Student: The target is the secretin/TonB short N-terminal domain-containing protein from Hymenobacter, possibly just one domain of it.
Target sequence: MGRCDQQVVYNLPAQRFDQTAQAIARATGCFIRYPDKSLVNVPVQPVRGRLTRRQALRVALRGSALRIVRETPNLMEVARVPAH
Starting binder, a 93-residue minibinder: SSAFDKLMSLFSKLYFGGNKAFKKAVRKSFFEAIEEGKSKKDLAKILRKIFKKFRLKELKKLFDKLSDKELDEFVDAIYDHVYNEYIKKKKKQ

Backbone model:
Amino acid sequence: MGRCDQQVVYNLPAQRFDQTAQAIARATGCFIRYPDKSLVNVPVQPVRGRLTRRQALRVALRGSALRIVRETPNLMEVARVPAH
Amino acid sequence: SSAFDKLMSLFSKLYFGGNKAFKKAVRKSFFEAIEEGKSKKDLAKILRKIFKKFRLKELKKLFDKLSDKELDEFVDAIYDHVYNEYIKKKKKQ
């Protein structure tokens, strides 16, 4: 288990996905990848509380079409999932 | 792969909390590459040169073990993060 799995206290506003992803990456020292660059401007939910990177991203992506599609000890990947 | 995970771990430690000169070199090189529209293969070569410059033999060894797909994924992860920093810098100017 690397430093990426430690809990961090967040107080992030509702904002663009790329801003929240960057904030989580800076806080945990672990990169977040999104091959589809149209995700940059997708609005995401606020993130508040003591959370792991996974929990923080799940909170931020709630209500959006964006999902964590891959997680390694030192990287997470986010993508847009298709509708039914 | 094991090589990709180890490389990402070591790179992340250097970039986010270890070596300010390394972080600066990566940022500077990627900012220039973004300005010039360089390819992922060009960015990979730039990273390899940085690993050599900083005498990071283990990072270079792991980097050279990556498949083409893993190499793209590694470069992309760094690019996504640095691109956001690049945009912030442009707005201040």
Structures and outcomes here are all computed; no affinity has been measured to back them. The first design is p.Phe16His/p.His81Leu. Phe16, on the binder's first helix, packs against the target's Ala25, Arg26, Gly29, Cys30 and Phe31. His81, on the fifth helix, packs on the target's Gln22 and Phe31. Does the pair improve complementarity at the interface?

Tutor: No, binding is predicted to worsen, and the starting design remains the parent. The model no longer settles on a pose for either new side chain. Histidine is smaller and more polar than phenylalanine, which probably suits this greasy patch less well, but the two substitutions can't be separated.

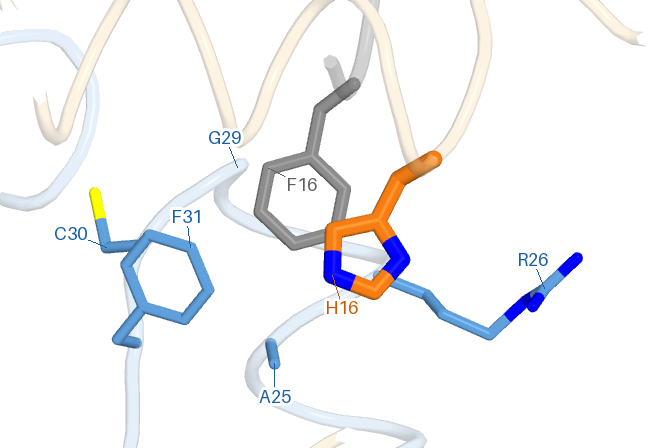
Close-up of p.Phe16His with the target's Ala25, Arg26, Gly29, Cys30 and Phe31; the old side chain is gray, the new one orange and the target's residues blue. Here and below, any dashes link polar atoms that lie close in one sampled model; some don't hold up in repeat predictions, and the text doesn't count them.

Student: Next, p.Phe4Pro/p.Phe16Val, both on helix 1. In the parent, Phe4 packs on the target's Leu75, and Phe16 has the broad contact we just described. Does this variant show enhanced affinity over the parent?

Tutor: No, its predicted affinity is diminished, so the parent stands. No reliable placement emerges for Pro4 or Val16. Proline tends to disrupt helices, and valine has less surface than phenylalanine to offer, so either change could plausibly be responsible.

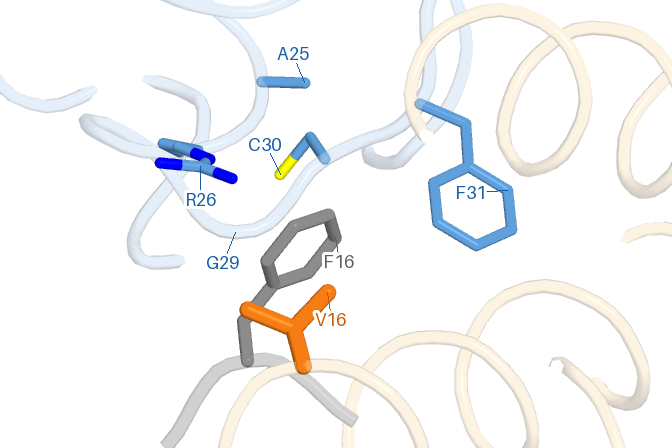
Close-up of p.Phe16Val with the target's Ala25, Arg26, Gly29, Cys30 and Phe31.

Student: Now p.Phe11Tyr/p.Tyr15Phe, which moves a hydroxyl from one helix 1 position to another. Both old rings pack on the target's Phe31. In what direction, if any, would this move binding?

Tutor: Downward, by prediction, and the parent is kept. Neither new ring gets a trustworthy position. Both sites stay aromatic, so loss of ring character can't be the reason; perhaps a polar hydroxyl is unwelcome at 11 or missed at 15, but the contacts don't decide it.

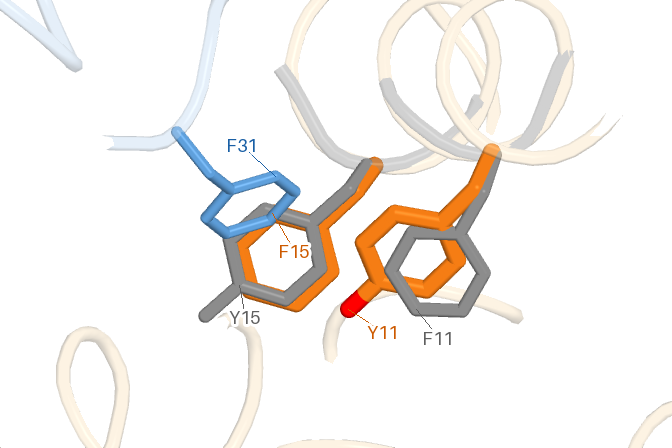
Close-up of p.Phe11Tyr/p.Tyr15Phe, laid onto the parent's pose, with the target's Phe31.

Student: Turn to helix 5 with p.His81Tyr/p.Ile87Arg. His81 packs on the target's Gln22 and Phe31, while Ile87 makes no steady contact with the target. True or false: this variant would outperform the parent in binding the target.

Tutor: True, it is predicted to outperform it, and it becomes the new parent. Tyr81 still packs on Gln22 and Phe31, now reaches Ala25 and Arg26 as well, and hydrogen-bonds to Arg26. Arg87 forms a salt bridge with the target's Asp18, though it also lies near the like-charged Arg16. A larger aromatic ring and an added charge pair both fit the gain, with no way to apportion it.

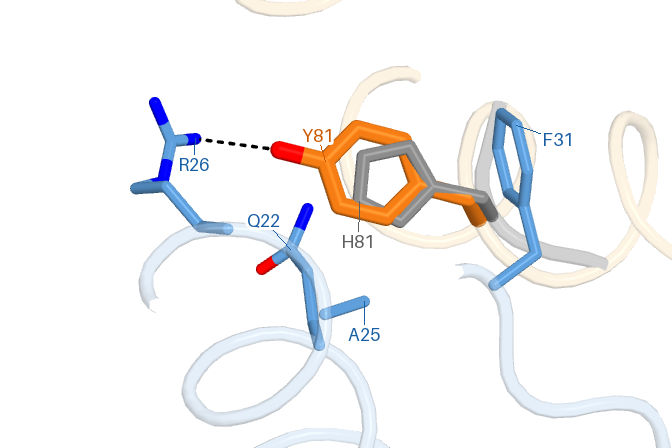
Close-up of p.His81Tyr with the target's Gln22, Ala25, Arg26 and Phe31.

Student: On that new parent, consider p.Glu73Leu/p.Asp80Phe, again on helix 5. Glu73 packs on the target's Arg33 and salt-bridges Arg70. Asp80 packs on Tyr34, hydrogen-bonds to its backbone and salt-bridges Lys37. Could you give me your verdict: a help, a hindrance, or neither?

Tutor: A hindrance, and a large one by prediction; the parent is unchanged. The modelled interface gives neither Leu73 nor Phe80 a dependable place. Two acids facing basic target residues become hydrophobic, so lost charge pairing is the likely reason, though which loss matters more is open.

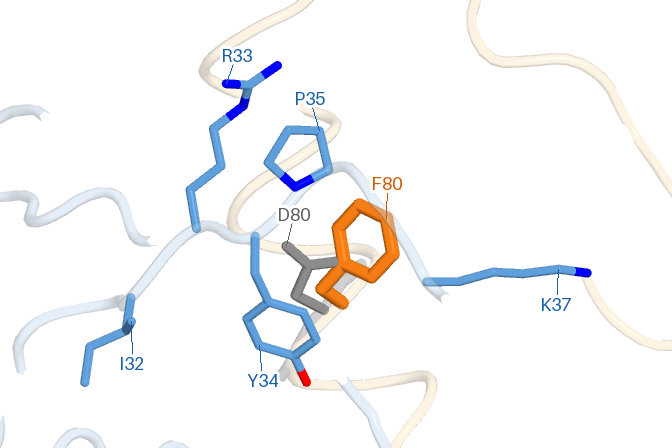
Close-up of p.Asp80Phe with the target's Ile32, Arg33, Tyr34, Pro35 and Lys37.

Student: Then p.Phe11Met/p.Ala77Ser. Phe11 on helix 1 packs on the target's Phe31; Ala77 on helix 5 packs on Phe31 and Arg33. Is this pair deleterious to binding of the target?

Tutor: Yes, it is predicted to be deleterious, and the parent holds. Met11 keeps only a marginal contact with Phe31, and Ser77 keeps Phe31 but loses Arg33. Elsewhere, Phe16 gains Cys30, while Met8 lets go of Asn74 and Asp76 loses its salt bridge with Lys37. Swapping an aromatic ring for a flexible chain probably weakens the contact with Phe31, but serine may contribute too.

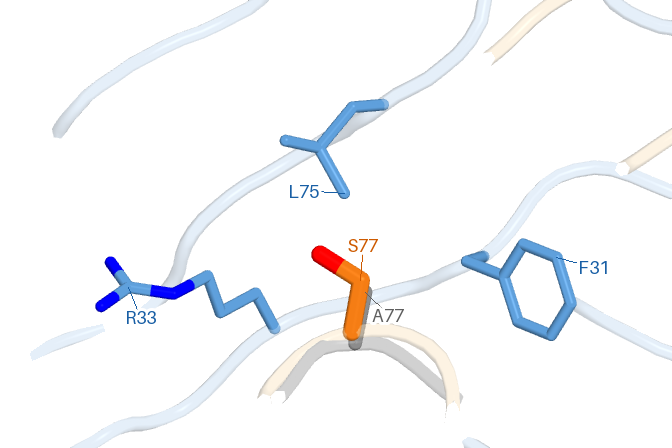
Close-up of p.Ala77Ser with the target's Phe31, Arg33 and Leu75.

Student: What about p.Asp5Asn/p.Tyr81Val? Asp5, on helix 1, hydrogen-bonds through its own backbone to the target's Asn74. Tyr81 is the newly acquired ring, touching Gln22, Ala25, Arg26 and Phe31. Does this improve complementarity?

Tutor: No, binding is predicted to worsen greatly, and the parent stays. Confidence in the pose is gone at both positions. Valine has neither the ring nor the hydroxyl of tyrosine, a likely cost, but the change at Asp5 came with it and may share the blame.

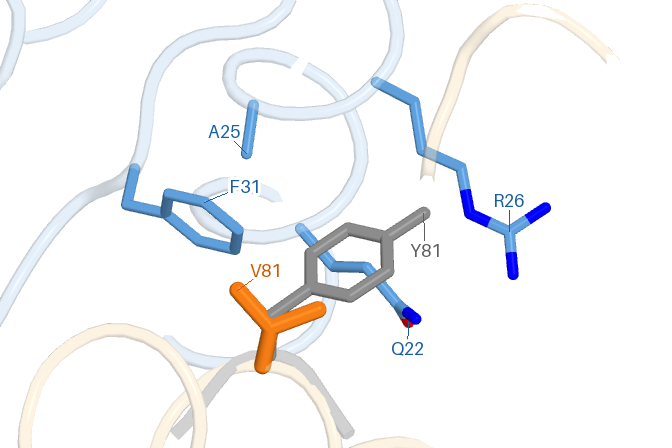
Close-up of p.Tyr81Val with the target's Gln22, Ala25, Arg26 and Phe31.

Student: Back on helix 1, p.Ser9Met/p.Ser12Arg replaces two small side chains. Ser9 only grazes the target's Asn74, and Ser12 only grazes Gly29 and Phe31. Does this variant show enhanced affinity over the parent?

Tutor: Yes, greatly enhanced by prediction, and it is the parent from here on. Met9 packs on Asn74. Arg12 packs on Cys4, Cys30 and Phe31, and hydrogen-bonds to Asn74 and to the backbone of Gly29. Lys13 also gains Met1, and the backbone of Tyr81 hydrogen-bonds to Gln22, while Phe16 gives up Ala25. Longer side chains filling space that serine left nearly unused is the natural reading, with the credit shared.

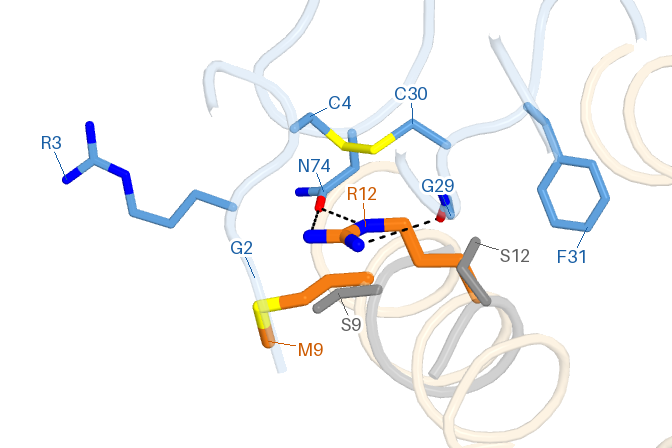
Close-up of p.Ser9Met/p.Ser12Arg with the target's Gly2, Arg3, Cys4, Gly29, Cys30, Phe31 and Asn74.

Student: On this parent, take p.Asp5Glu/p.Asp80Asn. Asp5 now hydrogen-bonds to the target's Thr72 and, through its backbone, to Asn74. Asp80 still holds Tyr34 and Lys37. In what direction would this pair move binding?

Tutor: Downward, and far, according to the model; the parent is retained. Neither substituted residue can be placed with confidence. Asparagine is close to aspartate in size but carries no charge, so it can't keep a salt bridge with Lys37. That may explain much of the drop, though the longer Glu5 is also a suspect.

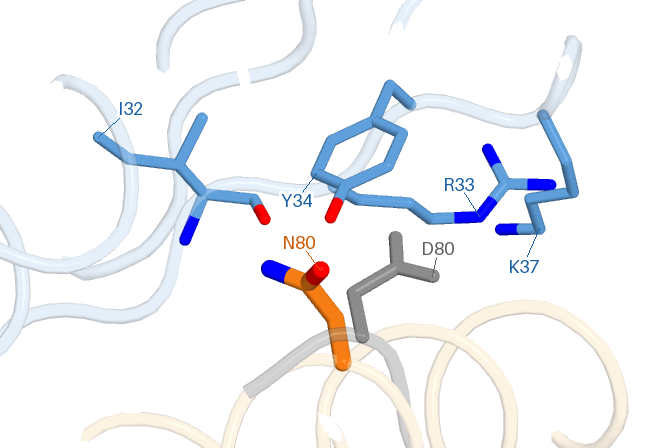
Close-up of p.Asp80Asn, laid onto the parent's pose, with the target's Ile32, Arg33, Tyr34 and Lys37.

Student: Next is p.Asp72Ser/p.Glu73Ala, at the start of the helix 5 contact. Asp72 only grazes the target's Arg33, while Glu73 packs on Arg33 and salt-bridges Arg70. True or false: the variant would outperform the parent.

Tutor: False; it is predicted to underperform badly, and the parent remains. The model offers no firm pose for Ser72 or Ala73. Two negative charges vanish beside two target arginines, which is the probable reason. Glu73 has the stronger contacts to lose, but the pair doesn't isolate it.

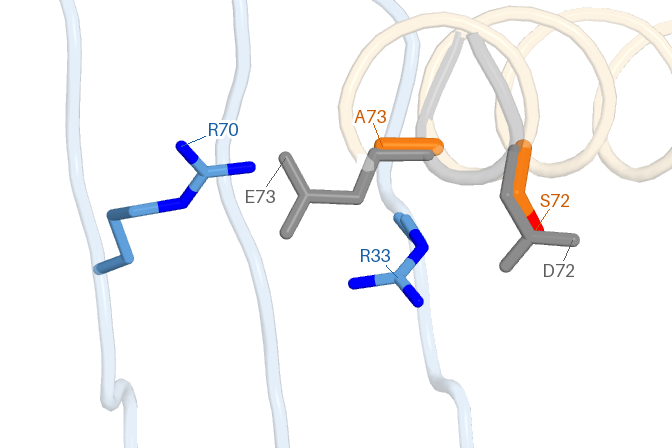
Close-up of p.Asp72Ser/p.Glu73Ala, laid onto the parent's pose, with the target's Arg33 and Arg70.

Student: Now p.Asp76Trp/p.Glu85Leu. Asp76 packs on the target's Arg33 and salt-bridges both Arg33 and Lys37. Glu85 hydrogen-bonds to Gln22 and salt-bridges Arg26. What is your verdict: a help, a hindrance, or neither?

Tutor: A hindrance, by prediction, so the parent carries on. Trp76 does pack on Arg33, Pro35 and Lys37, but Leu85 retains only a slight touch on Gln22. Ala77 loses Arg33, and Tyr81 loses its backbone hydrogen bond to Gln22. The new packing apparently doesn't repay the lost salt bridges.

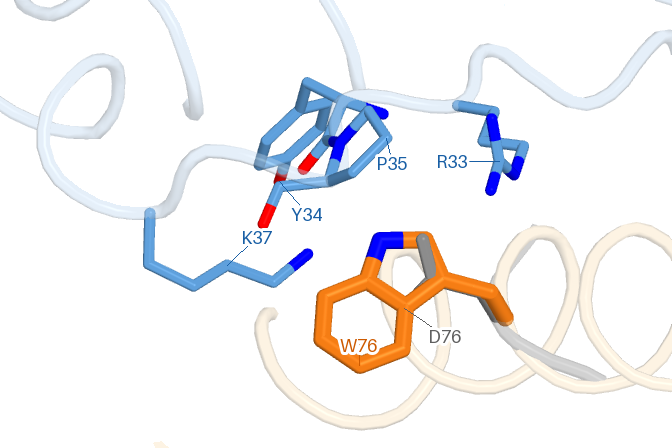
Close-up of p.Asp76Trp with the target's Arg33, Tyr34, Pro35 and Lys37.

Student: Consider p.Asp5Glu/p.Arg87His. Asp5 has its hydrogen bonds to the target's Thr72 and Asn74; Arg87 salt-bridges Asp18 with Arg16 nearby. Is this deleterious to binding?

Tutor: Yes, severely so in the prediction, and the parent is kept. Both new side chains lack a convincing pose. Histidine is shorter than arginine and often uncharged, so it is probably a poorer partner for Asp18, but Glu5 clouds the reading again.

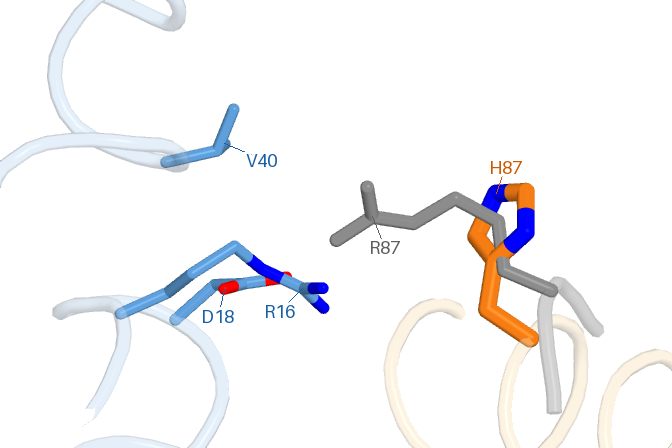
Close-up of p.Arg87His, laid onto the parent's pose, with the target's Arg16, Asp18 and Val40.

Student: And p.Asp5Asn/p.Asp76Leu? The old Asp5 contacts are the same, and Asp76 still pairs with the target's Arg33 and Lys37. Does this improve complementarity at the interface?

Tutor: No, binding is expected to worsen sharply, and the parent stands. Asn5 and Leu76 are both left without a credible placement. Leucine can't form salt bridges with Arg33 and Lys37, a plausible cost, yet Asn5 could account for the fall as well.

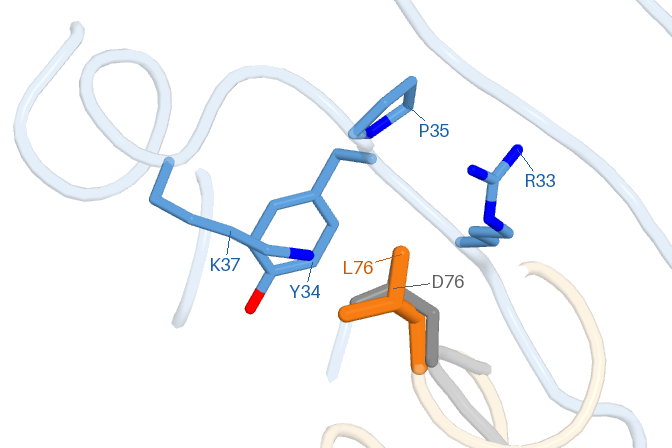
Close-up of p.Asp76Leu, laid onto the parent's pose, with the target's Arg33, Tyr34, Pro35 and Lys37.

Student: Position 76 returns in p.Asp76Ser/p.Lys91Glu. This removes the same Asp76 salt bridges and reverses the charge of Lys91, which sits close to the target's like-charged Arg16. Does the variant show enhanced affinity over the parent?

Tutor: Yes, enhanced by prediction, and it becomes the parent. Ser76 hydrogen-bonds to Arg33, and Asp72 now salt-bridges that arginine. Asn84 gains hydrogen bonds to Tyr34 and the backbone of Asp18. Glu91 barely meets Arg16, but a repulsive charge is gone, which may help. Evidently a charge at 76 isn't essential when a small polar residue replaces it in this pairing.

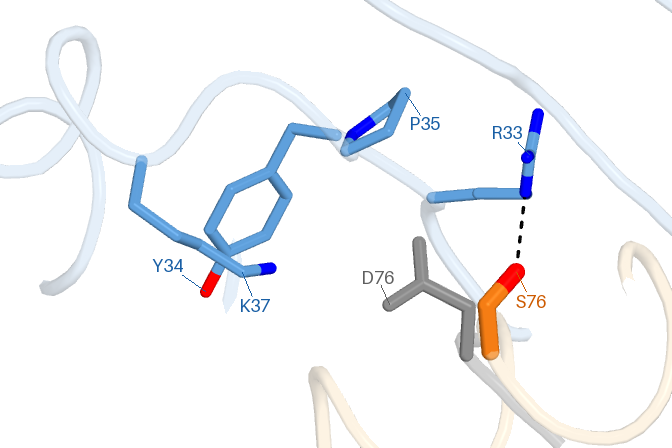
Close-up of p.Asp76Ser with the target's Arg33, Tyr34, Pro35 and Lys37.

Student: From this parent, p.Asp5Val/p.Lys13Val changes helix 1 twice. Asp5 now packs on the target's Pro73 and hydrogen-bonds to Asn74; Lys13 packs on Met1. In what direction would binding move?

Tutor: Strongly downward, the model predicts, and the parent is unchanged. It can't assign either valine a secure position. Valine's side chain can't hydrogen-bond to Asn74, which probably hurts, though the shortened residue 13 may matter too.

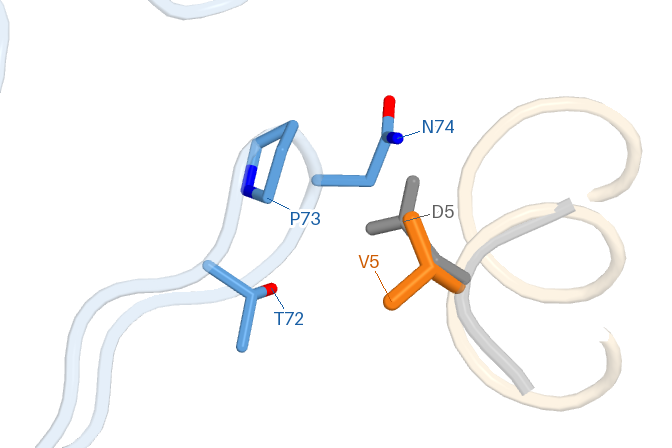
Close-up of p.Asp5Val, laid onto the parent's pose, with the target's Thr72, Pro73 and Asn74.

Student: We've met p.Asp5Glu/p.Asp80Asn before, but this time it is made on the newer parent. Asp5 has its Pro73 and Asn74 contacts, and Asp80 its Tyr34 and Lys37 contacts. True or false: it would outperform the parent.

Tutor: False; it is again predicted to underperform by a wide margin, leaving the parent in place. As before, the model loses confidence in both residues. The missing charge opposite Lys37 remains a likely reason, and the repeat shows that the changed background doesn't rescue the pair.

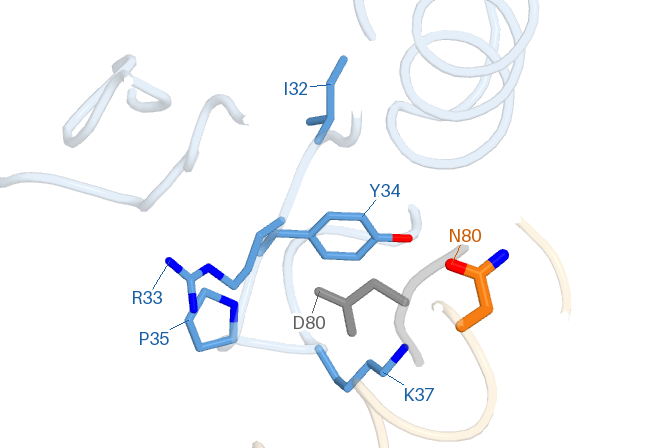
Close-up of p.Asp80Asn with the target's Ile32, Arg33, Tyr34, Pro35 and Lys37.

Student: Next, p.Ser76Glu/p.Asn84Thr. Ser76 hydrogen-bonds to the target's Arg33. Asn84 packs on Gln22 and hydrogen-bonds to Gln22, Tyr34 and the backbone of Asp18. A help, a hindrance, or neither?

Tutor: Neither, really: the two are predicted to bind about equally, and the parent is kept. Glu76 packs on Arg33, Pro35 and Lys37 and salt-bridges both basic residues. Thr84 packs on Asp18 and Gln22 and hydrogen-bonds to Asp18. Phe16 gains Ala25 and Arg26, and Ala77 gains Phe31. Against that, Asp72 loses its salt bridge with Arg33, Arg12 its hydrogen bond to the backbone of Gly2, and Glu85 its hydrogen bond to Gln22. Gains and losses seem to offset each other.

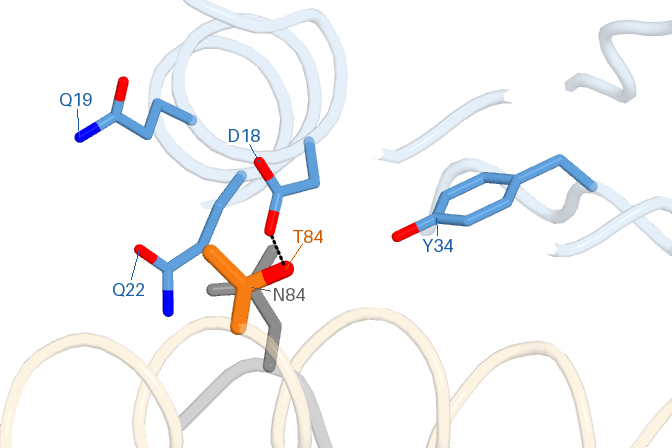
Close-up of p.Asn84Thr with the target's Asp18, Gln19, Gln22 and Tyr34.

Student: Then p.Asp80Asn/p.Lys88Asn, with Asp5 left alone. Asp80 has its usual contacts with Tyr34 and Lys37, and Lys88 sits near the like-charged Arg26. Is this deleterious to binding?

Tutor: Yes, markedly so by prediction, and the parent stays. Neither asparagine has a pose the model trusts. Removing Lys88's charge should ease repulsion, so the lost negative charge at 80 is the likelier culprit, though still not isolated.

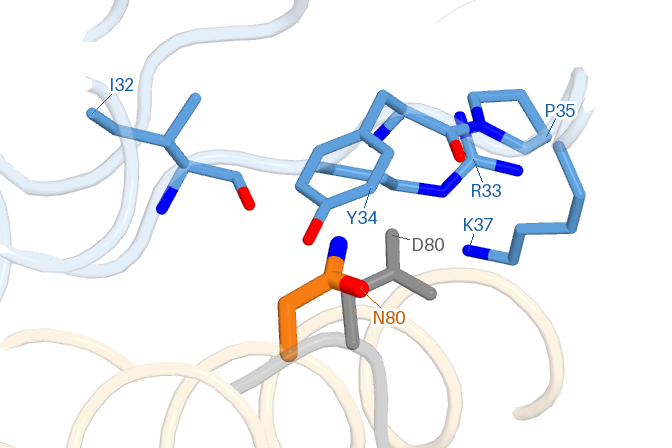
Close-up of p.Asp80Asn, laid onto the parent's pose, with the target's Ile32, Arg33, Tyr34, Pro35 and Lys37.

Student: Which design finishes as the overall best?

Tutor: The p.Asp76Ser/p.Lys91Glu design, which also carries p.His81Tyr, p.Ile87Arg, p.Ser9Met and p.Ser12Arg. It is predicted to bind far better than the start.
Final design: SSAFDKLMMLFRKLYFGGNKAFKKAVRKSFFEAIEEGKSKKDLAKILRKIFKKFRLKELKKLFDKLSDKELDEFVSAIYDYVYNEYRKKKEKQ

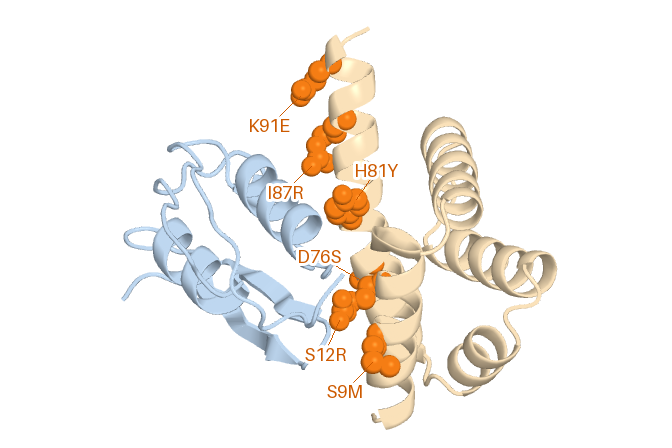
The whole final complex, with the target pale blue, the binder pale orange, and the side chains that differ from the start shown as orange spheres.

Student: So what does this target want from a binder?

Tutor: The predictions favor an aromatic cluster around the target's Phe31: Phe11, Tyr15 and Phe16 on helix 1, with Tyr81 on helix 5. Every replacement tried at the three helix 1 positions fell, even those that kept a ring, and at 81 tyrosine did better than histidine, while leucine and valine came in losing pairs. Beside that cluster, long side chains at 9 and 12 are favored over serine, reaching Asn74 and the loop around Cys30.

On helix 5, acids suit the basic side of the target: Glu73 facing Arg70, Asp80 facing Lys37 and Glu85 facing Arg26. Avoid neutral replacements there; all those tried lost, though always with a partner change. Arginine at 87 is favored opposite Asp18. Position 76 is more forgiving: serine and glutamate both serve in their pairings, whereas tryptophan and leucine appear in losing ones. Asp5 is best left alone, since asparagine, glutamate and valine all came with large predicted losses, never tested singly. Finally, avoid placing positive charge near Arg16 unless, like Arg87, it has an acid to pair with.